# Editing a minibinder against a Halioglobus maricola DUF1330 protein

A tyrosine stands out on the helical surface addressed here, part of a DUF1330 domain-containing protein from Halioglobus maricola. The binder is a 90-residue miniprotein.

Target sequence: MDMNPLTHLDKAQPAQMSDEPVIVLNLLKFKSAESQDSYLDYAASFFKTFGARGAEALYCGKLMEKVQGDAGDWDIVILVRYTNRKMFYDMLRSEEYQAFSYLREDALENAVLQPSEAVMPYRTESIEFEGGDWLGEIQKRLAS

Starting design: MSEIITYELADGSTIEFTEDELRALENAMAPFEAEEGEATVEVGSDHLRITFADGSSFEQPLRADEPKPTVGEISRAAHEHFRAQRKAAQ

A model of the two together, with the target as the first chain:
């Protein structure tokens, strides 16, 4: 599968979209342990660019044993909130995103990128990171 | 709509970059900013230069007789350059 999300937009993007926030599911399978670093570089560029516009990582998890199911083999799950679906699709088309999106393509063997709408309220913990170094903290935890 | 900035090349021809493209190049350097400091992008008469606050830099040639490189092509070349510098400094 082509890891560039832009090549899939003609079929994915709906003609009409609500203005509600969306949480985008990312399921990621890395090509190798080394390629995980390329994804972290991608994430650094991504949140530098789109964080101020409302993109927010709500959760990042290292996937463990699969208890049930046949679908895919994944390393990482990430939930990213965007202010709405339009913002998410505009981001994918932007030259700003395309300046570093190859880092994601280089990192991933397989991926799911799927918007969702919250059906229930959700809670997040506020975690303060000095200088916005939450990615450095994630990198440490993924290495353990 | 992003504003277009027109630059004159050494032979008198012009090249255009949008503000979004230049900002995208700066933001794409985020992986290196923790150690090298903040990146800036400048367009000269025969190159585009990316320079970090620590003085390290990368130049992308700009030639009137060649297609304008995409921001993705420029950033990939820059990333390869700065990764090699980082590895050599180990």
């Amino acid at each position: 599968m082509d890891m560039n999300p832009l090549t899939h937009l003609d079929k994915a993007q709906p003609a009409q979209m609500s203005d509600e926030p969306v949480i985008v599911l990312n399921l990621l399978k890395f090509k190798s342990a080394e390629s995980q670093d390329s994804y972290l570089d991608y994430a650094a560029s991504f949140f530098k660019t789109f964080g101020a516009r409302g993109a927010e990582a709500l959760y990042c998890g290292k996937l463990m044993e699969k208890v049930q199911g046949d679908a895919g083999d994944w390393d990482i799950v990430i939930l990213v909130r965007y202010t709405n679906r339009k913002m998410f699709y505009d981001m994918l088309r932007s030259e700003e995103y395309q300046a570093f999106s190859y880092l994601r393509e280089d990192a991933l063997e397989n991926a799911v990128l799927q918007p969702s709408e919250a059906v229930m309220p959700y809670r997040t913990e506020s975690i303060e990171f000095e200088g916005g170094d939450w990615l450095g903290e994630i990198q440490k935890r993924l290495a353990s | 709509m992003s504003e277009i900035i027109t630059y004159e090349l050494a032979d008198g021809s012009t090249i255009e970059f949008t503000e979004d493209e230049l900002r995208a190049l700066e933001n794409a350097m985020a992986p290196f900013e923790a150690e090298e400091g903040e990146a800036t992008v400048e367009v000269g008469s025969d190159h585009l230069r990316i320079t970090f606050a620590d003085g390290s830099s990368f130049e992308q040639p700009l030639r009137a007789d060649e297609p304008k490189p995409t921001v993705g092509e420029i950033s990939r070349a820059a990333h390869e350059h700065f990764r090699a510098q980082r590895k050599a400094a180990q």

That tyrosine, target Y102, forms a largely nonpolar patch with A99, F100 and L103. The site also includes acidic D41, E95 and E96, and a stretch presenting A44, S45, K48 and T49. The binder meets it with two helices.

Nothing here is measured in a laboratory: structures and outcomes alike are computed predictions. Each round edits the incumbent, the best binder so far, which is replaced only when a variant ranks higher.

## Round 1: N27K + A28L

In binder helix 1, N27 rests against target K48 and T49, while A28 touches target F100 and has a backbone hydrogen bond with S45. The variant ranks lower. No reliable binding pose emerges, so neither edit can be singled out, though lysine beside target K48 may cause repulsion.

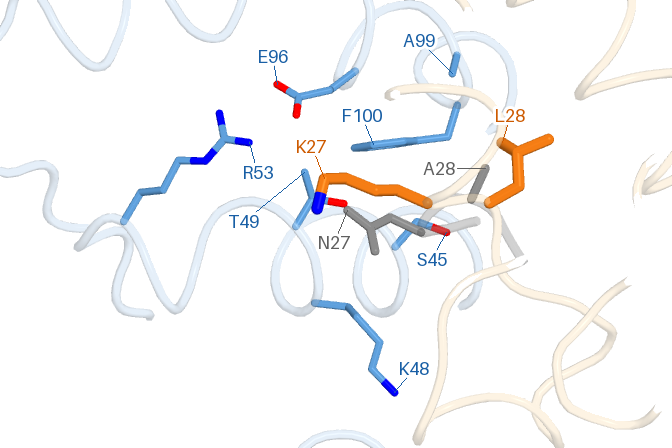
N27K + A28L near target K48, T49 and F100, with old side chains gray, new ones orange and target residues blue. The close-ups each come from a single predicted structure, whose polar contacts are dashed; only those that persist from model to model count as bonds in the text.

## Round 2: E21H + P31K + R83Q

Binder E21 lies near the like-charged target E95. P31 touches target D41, with which R83 in helix 2 forms a salt bridge. Together the edits are expected to reduce affinity. Placement becomes uncertain, and giving up the salt bridge is one plausible cost.

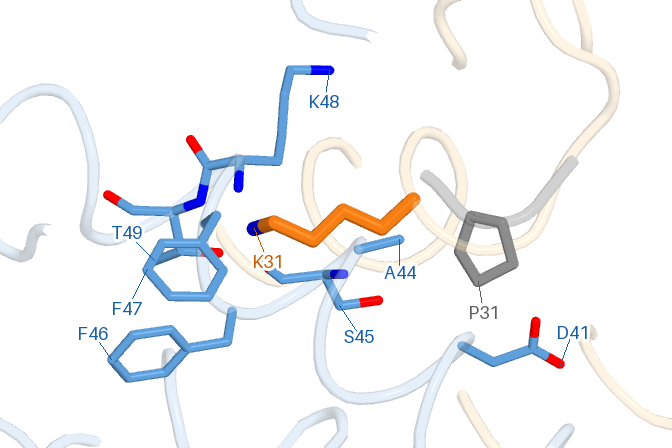
P31K, laid onto the incumbent's pose, beside target D41, A44 and S45.

## Round 3: E21Q + A24Q + R76E

Binder E21 neighbours target E95, A24 touches target E96, and R76 lies against target Y102 while pairing with D106. This combination ranks far lower. The complex is poorly defined; reversing the charge at 76 may turn attraction to target D106 into repulsion.

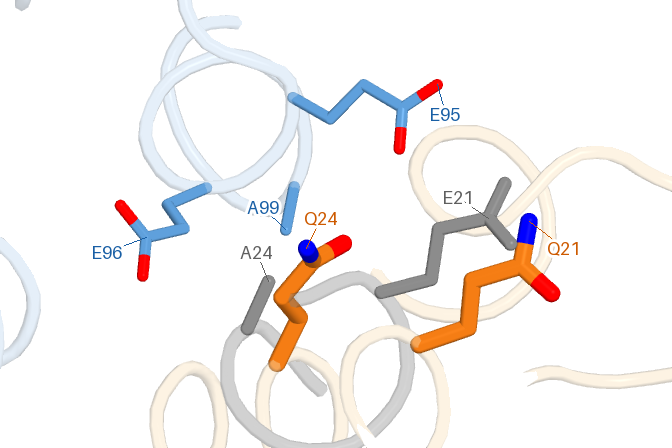
E21Q + A24Q with target E95, E96 and A99.

## Round 4: T18I

T18, on binder strand 2, only grazes target E95. The ranking is essentially unchanged. Isoleucine makes no lasting contact, suggesting a peripheral position, and the edit is dropped.

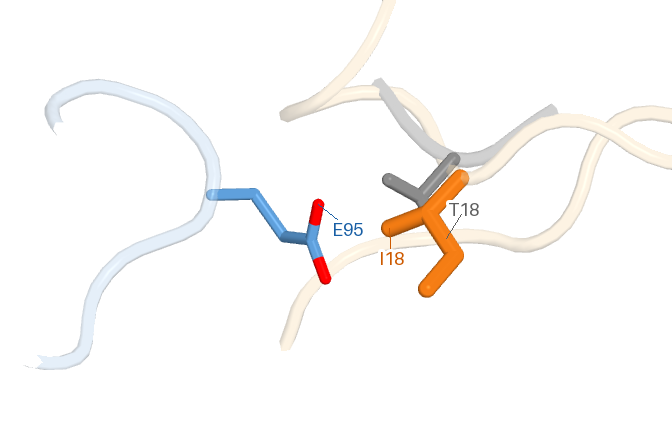
T18I near target E95.

## Round 5: S75N

In binder helix 2, S75 hydrogen-bonds to the backbone of target A99. Asparagine is expected to reduce affinity. No dependable pose results, perhaps because a longer polar side chain fits poorly so near the target backbone.

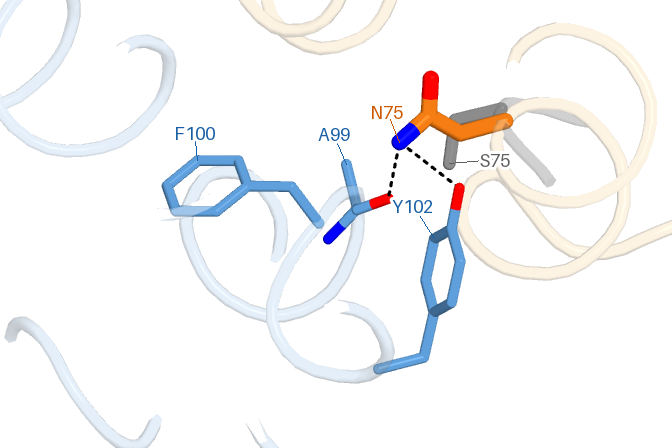
S75N with target A99, F100 and Y102.

## Round 6: S75V + R83H

Binder S75 bonds to the backbone of target A99, and R83 pairs with target D41. Predicted affinity holds about level, and the incumbent stays. V75 rests on target A99 and Y102, and H83 hydrogen-bonds to target D41, while binder H79 loses contact with target Y102. Gains and losses may cancel.

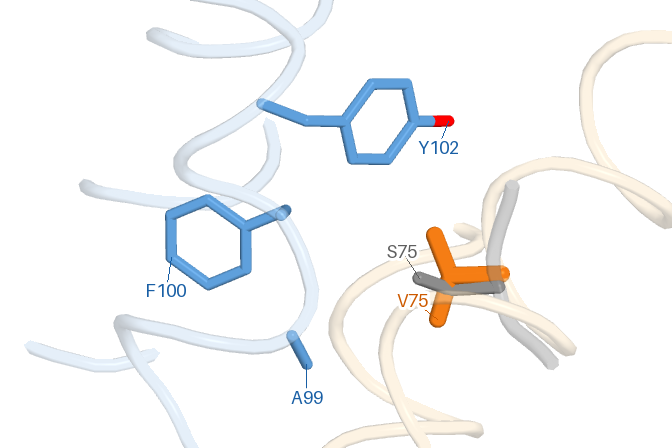
S75V beside target A99, F100 and Y102.

## Round 7: N27Q + H79W

Binder N27 contacts target K48 and T49. H79, in helix 2, hydrogen-bonds to target Y102 and leans on both Y102 and L103. The pair ranks much lower. The binder has no settled placement; tryptophan may be too bulky, but glutamine could also be responsible.

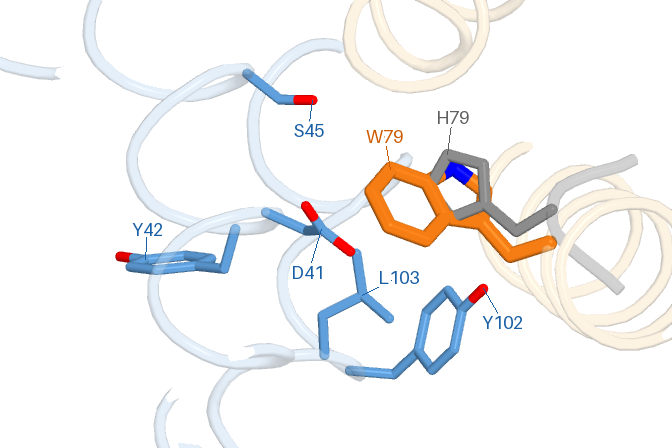
H79W among target D41, S45, Y102 and L103.

## Round 8: S75G + H79M

Binder S75 and H79 hydrogen-bond to target A99 and Y102, respectively. Replacing both is expected to enhance affinity greatly, and this variant becomes the incumbent.

G75 just brushes target A99, while M79 lies against target Y102 and L103. Binder R76 gains a backbone-to-backbone hydrogen bond with target A99, T70 reaches target E95, and P31 reaches target A44. Binder E21 no longer sits near target E95, though A28 loses target F100. Glycine may let helix 2 settle closer while flexible methionine suits the nonpolar patch, but their shares cannot be separated.

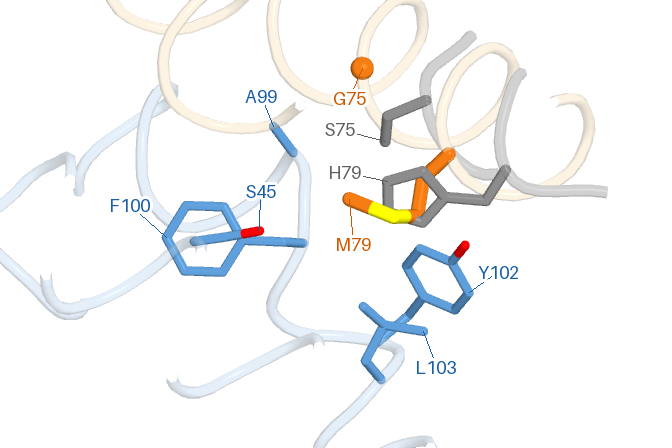
S75G + H79M with target A99, F100, Y102 and L103.

## Round 9: N27T

Binder N27 sits against target K48 and T49. With threonine, the design ranks far lower. T27 hydrogen-bonds to target T49, but the original packing goes, as do binder T70's contact and R76's backbone bond. The short, branched side chain may shift how the whole binder sits.

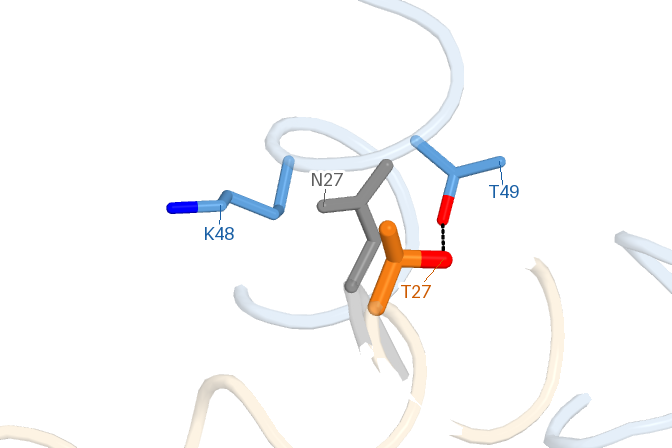
N27T beside target K48 and T49.

## Round 10: A24G + N27Q

Binder A24 touches target E96, and N27 touches target K48 and T49. These edits are expected to reduce affinity sharply. Q27 keeps those neighbours and adds a backbone hydrogen bond with target S45, but G24 only skims the surface and binder R76 loses its backbone bond. Glycine may cost both packing and stability in helix 1.

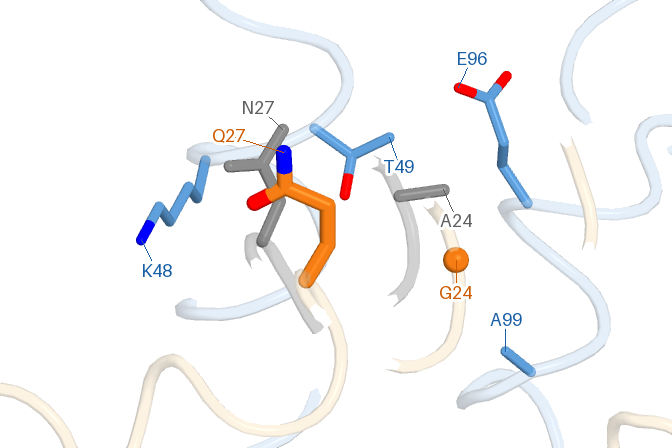
A24G + N27Q with target K48, T49, E96 and A99.

## Round 11: D20Y + A30P

In binder helix 1, D20 scarcely reaches target E96, while A30 nestles against target A44 and K48. The result ranks far below the incumbent. No convincing complex forms, possibly because a proline directly before binder P31 distorts the helix.

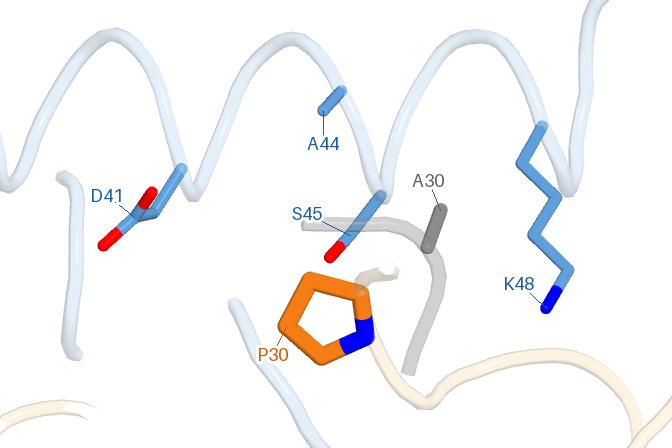
A30P near target D41, A44, S45 and K48.

## Round 12: A28K + E33K

Binder A28 has a backbone bond with target S45, and E33 forms a salt bridge with target K48. The lysines are expected to reduce affinity substantially. The pose is unresolved, but K28 would plausibly bring charge to the nonpolar patch, and K33 could repel target K48.

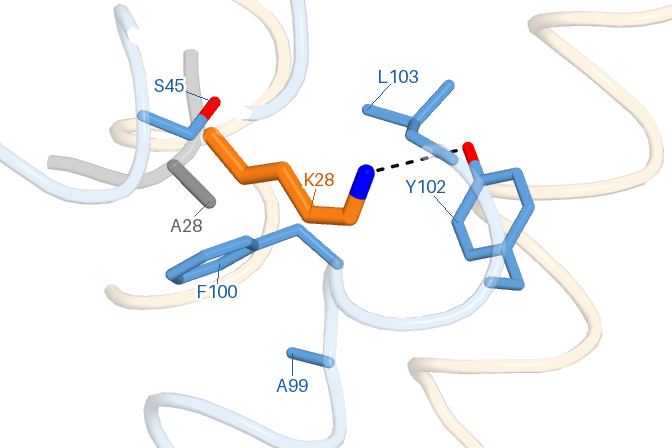
A28K among target S45, A99 and F100.

## Round 13: A30H

Binder A30 fits against target A44 and K48. Histidine alone ranks far lower. It yields no trustworthy pose, and the likeliest inference is that this space has little room for a ring.

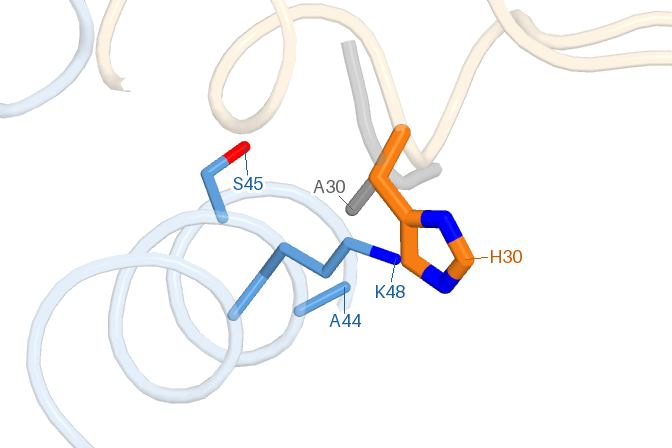
A30H with target A44, S45 and K48.

## Round 14: E33Q

Binder E33, in helix 1, pairs with target K48. The neutral amide ranks higher and joins the incumbent. Q33 makes only glancing contact with target K48, and binder E80 loses a backbone hydrogen bond with target Y102. These contacts do not explain the gain, but the salt bridge appears dispensable.

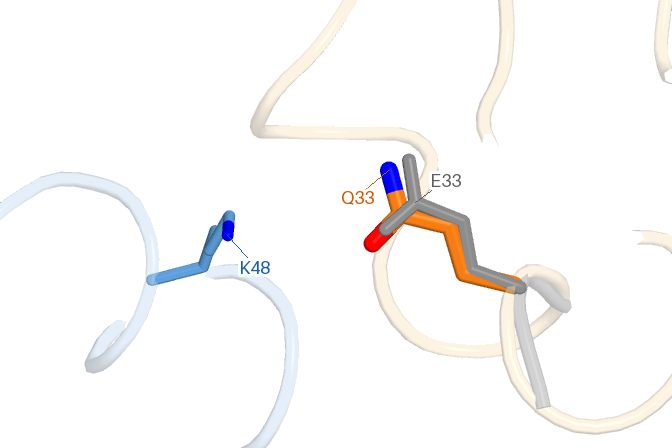
E33Q beside target K48.

## Round 15: V71A + M79F

In binder helix 2, V71 now touches target E95, and M79 covers target Y102 and L103. The edits are expected to reduce affinity markedly. Placement is unreliable; alanine may remove useful packing, and a rigid ring may fit less well than methionine.

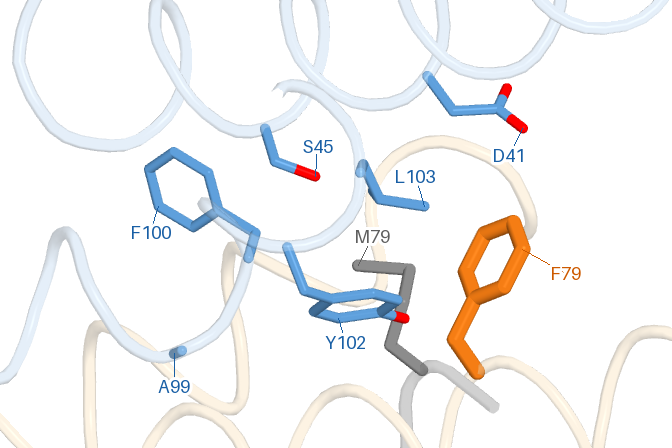
M79F among target F100, Y102 and L103.

## Round 16: P31A + R83K

Binder P31 rests on target D41 and A44, while R83 pairs with target D41 and touches S38 and L103. This variant ranks much lower. No clear pose remains although the charge is conserved, suggesting that arginine's reach, proline's shape or both matter.

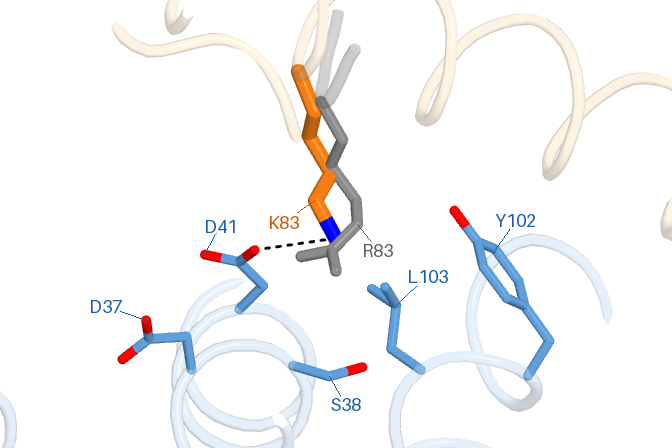
R83K near target S38, D41 and L103.

## Round 17: N27S + R76H

Binder N27 contacts target K48 and T49, and R76 lies along target Y102 with a backbone bond to A99. The pair is expected to reduce affinity greatly. Both replacements keep the packing partners, but that backbone bond disappears, as does a hydrogen bond from binder T70 to target E95. Binder E21 again nears target E95, hinting at less favorable seating.

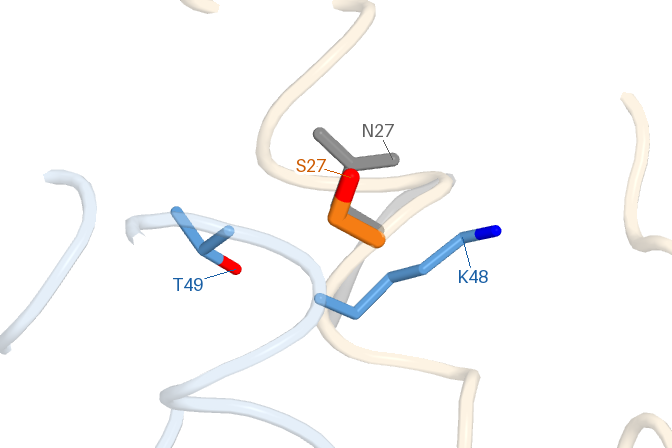
N27S beside target K48 and T49.

## Round 18: A28K + R76E + M79L

Binder A28 bonds through backbone with target S45, R76 engages target A99 and Y102, and M79 meets target Y102 and L103. The design ranks far lower. With no credible pose, the cause is uncertain. Both charged edits also appear in earlier lower-ranked variants, so this says little about leucine.

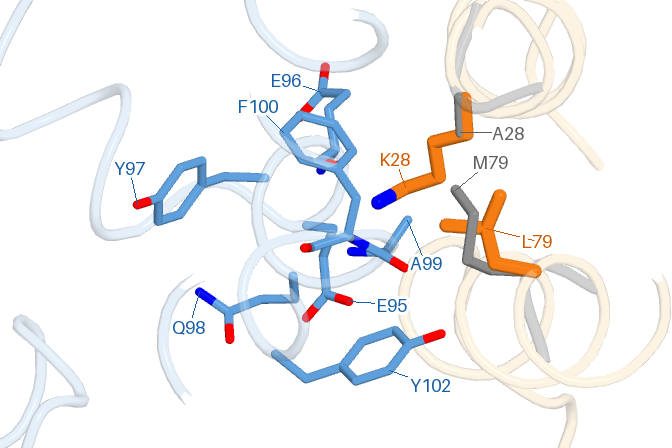
A28K + M79L, laid onto the incumbent's pose, near target A99, F100 and Y102.

## Round 19: N27H + A28I + E36R

In binder helix 1, N27 touches target K48 and T49, A28 has its backbone bond with target S45, and E36 has no consistent partner. The combination ranks higher and becomes the incumbent.

H27 preserves the packing, and I28 keeps the backbone bond while reaching target A99 and F100. R36 still lacks a partner. Binder P31 adds contact with target S45, and R76 trades its backbone bond for packing against target A99. Better filling of the nonpolar patch is a plausible reason, although no edit is isolated.

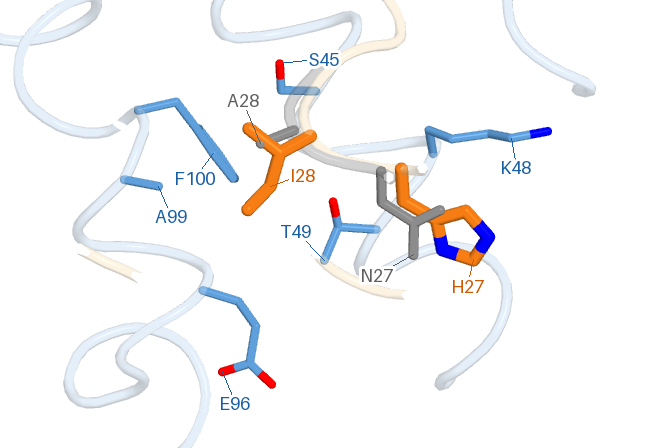
N27H + A28I with target S45, K48, T49, A99 and F100.

## The final design and what the target favors

The best design overall carries N27H + A28I + E33Q + E36R + S75G + H79M. It ranks far higher than the start, with a confidently predicted interface.

Final sequence: MSEIITYELADGSTIEFTEDELRALEHIMAPFQAERGEATVEVGSDHLRITFADGSSFEQPLRADEPKPTVGEIGRAAMEHFRAQRKAAQ

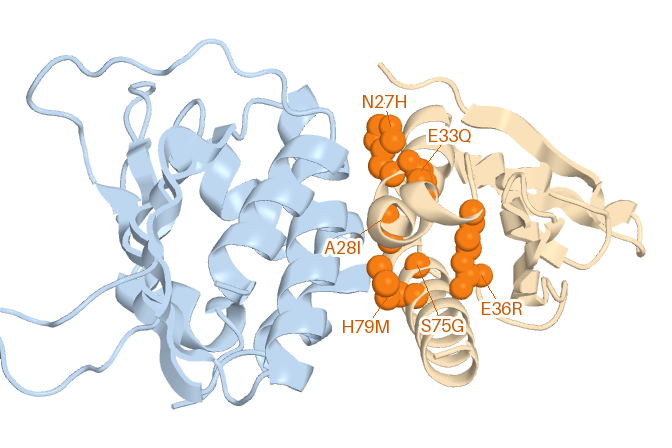
The whole final complex, with the target pale blue, the binder pale orange and side chains that differ from the start as orange spheres.

The predictions favor nonpolar coverage of target A99, F100, Y102 and L103, supplied by isoleucine at binder position 28 and flexible methionine at 79, with glycine at 75 and R76 lying alongside. Toward target A44, K48 and T49, they favor small A30, retention of P31, asparagine or histidine at 27, and neutral glutamine at 33. Polar contacts border this core: binder R83 and R86 form salt bridges with target D41, and binder T70 hydrogen-bonds to target E95.

Single edits argue against threonine at 27, histidine at 30 and asparagine at 75. Lysine at 28, glutamate at 76 and large aromatics at 79 also look unfavorable, though they appear only alongside other edits. Overall, the predictions seem to favor close fit over preserving every hydrogen bond or salt bridge.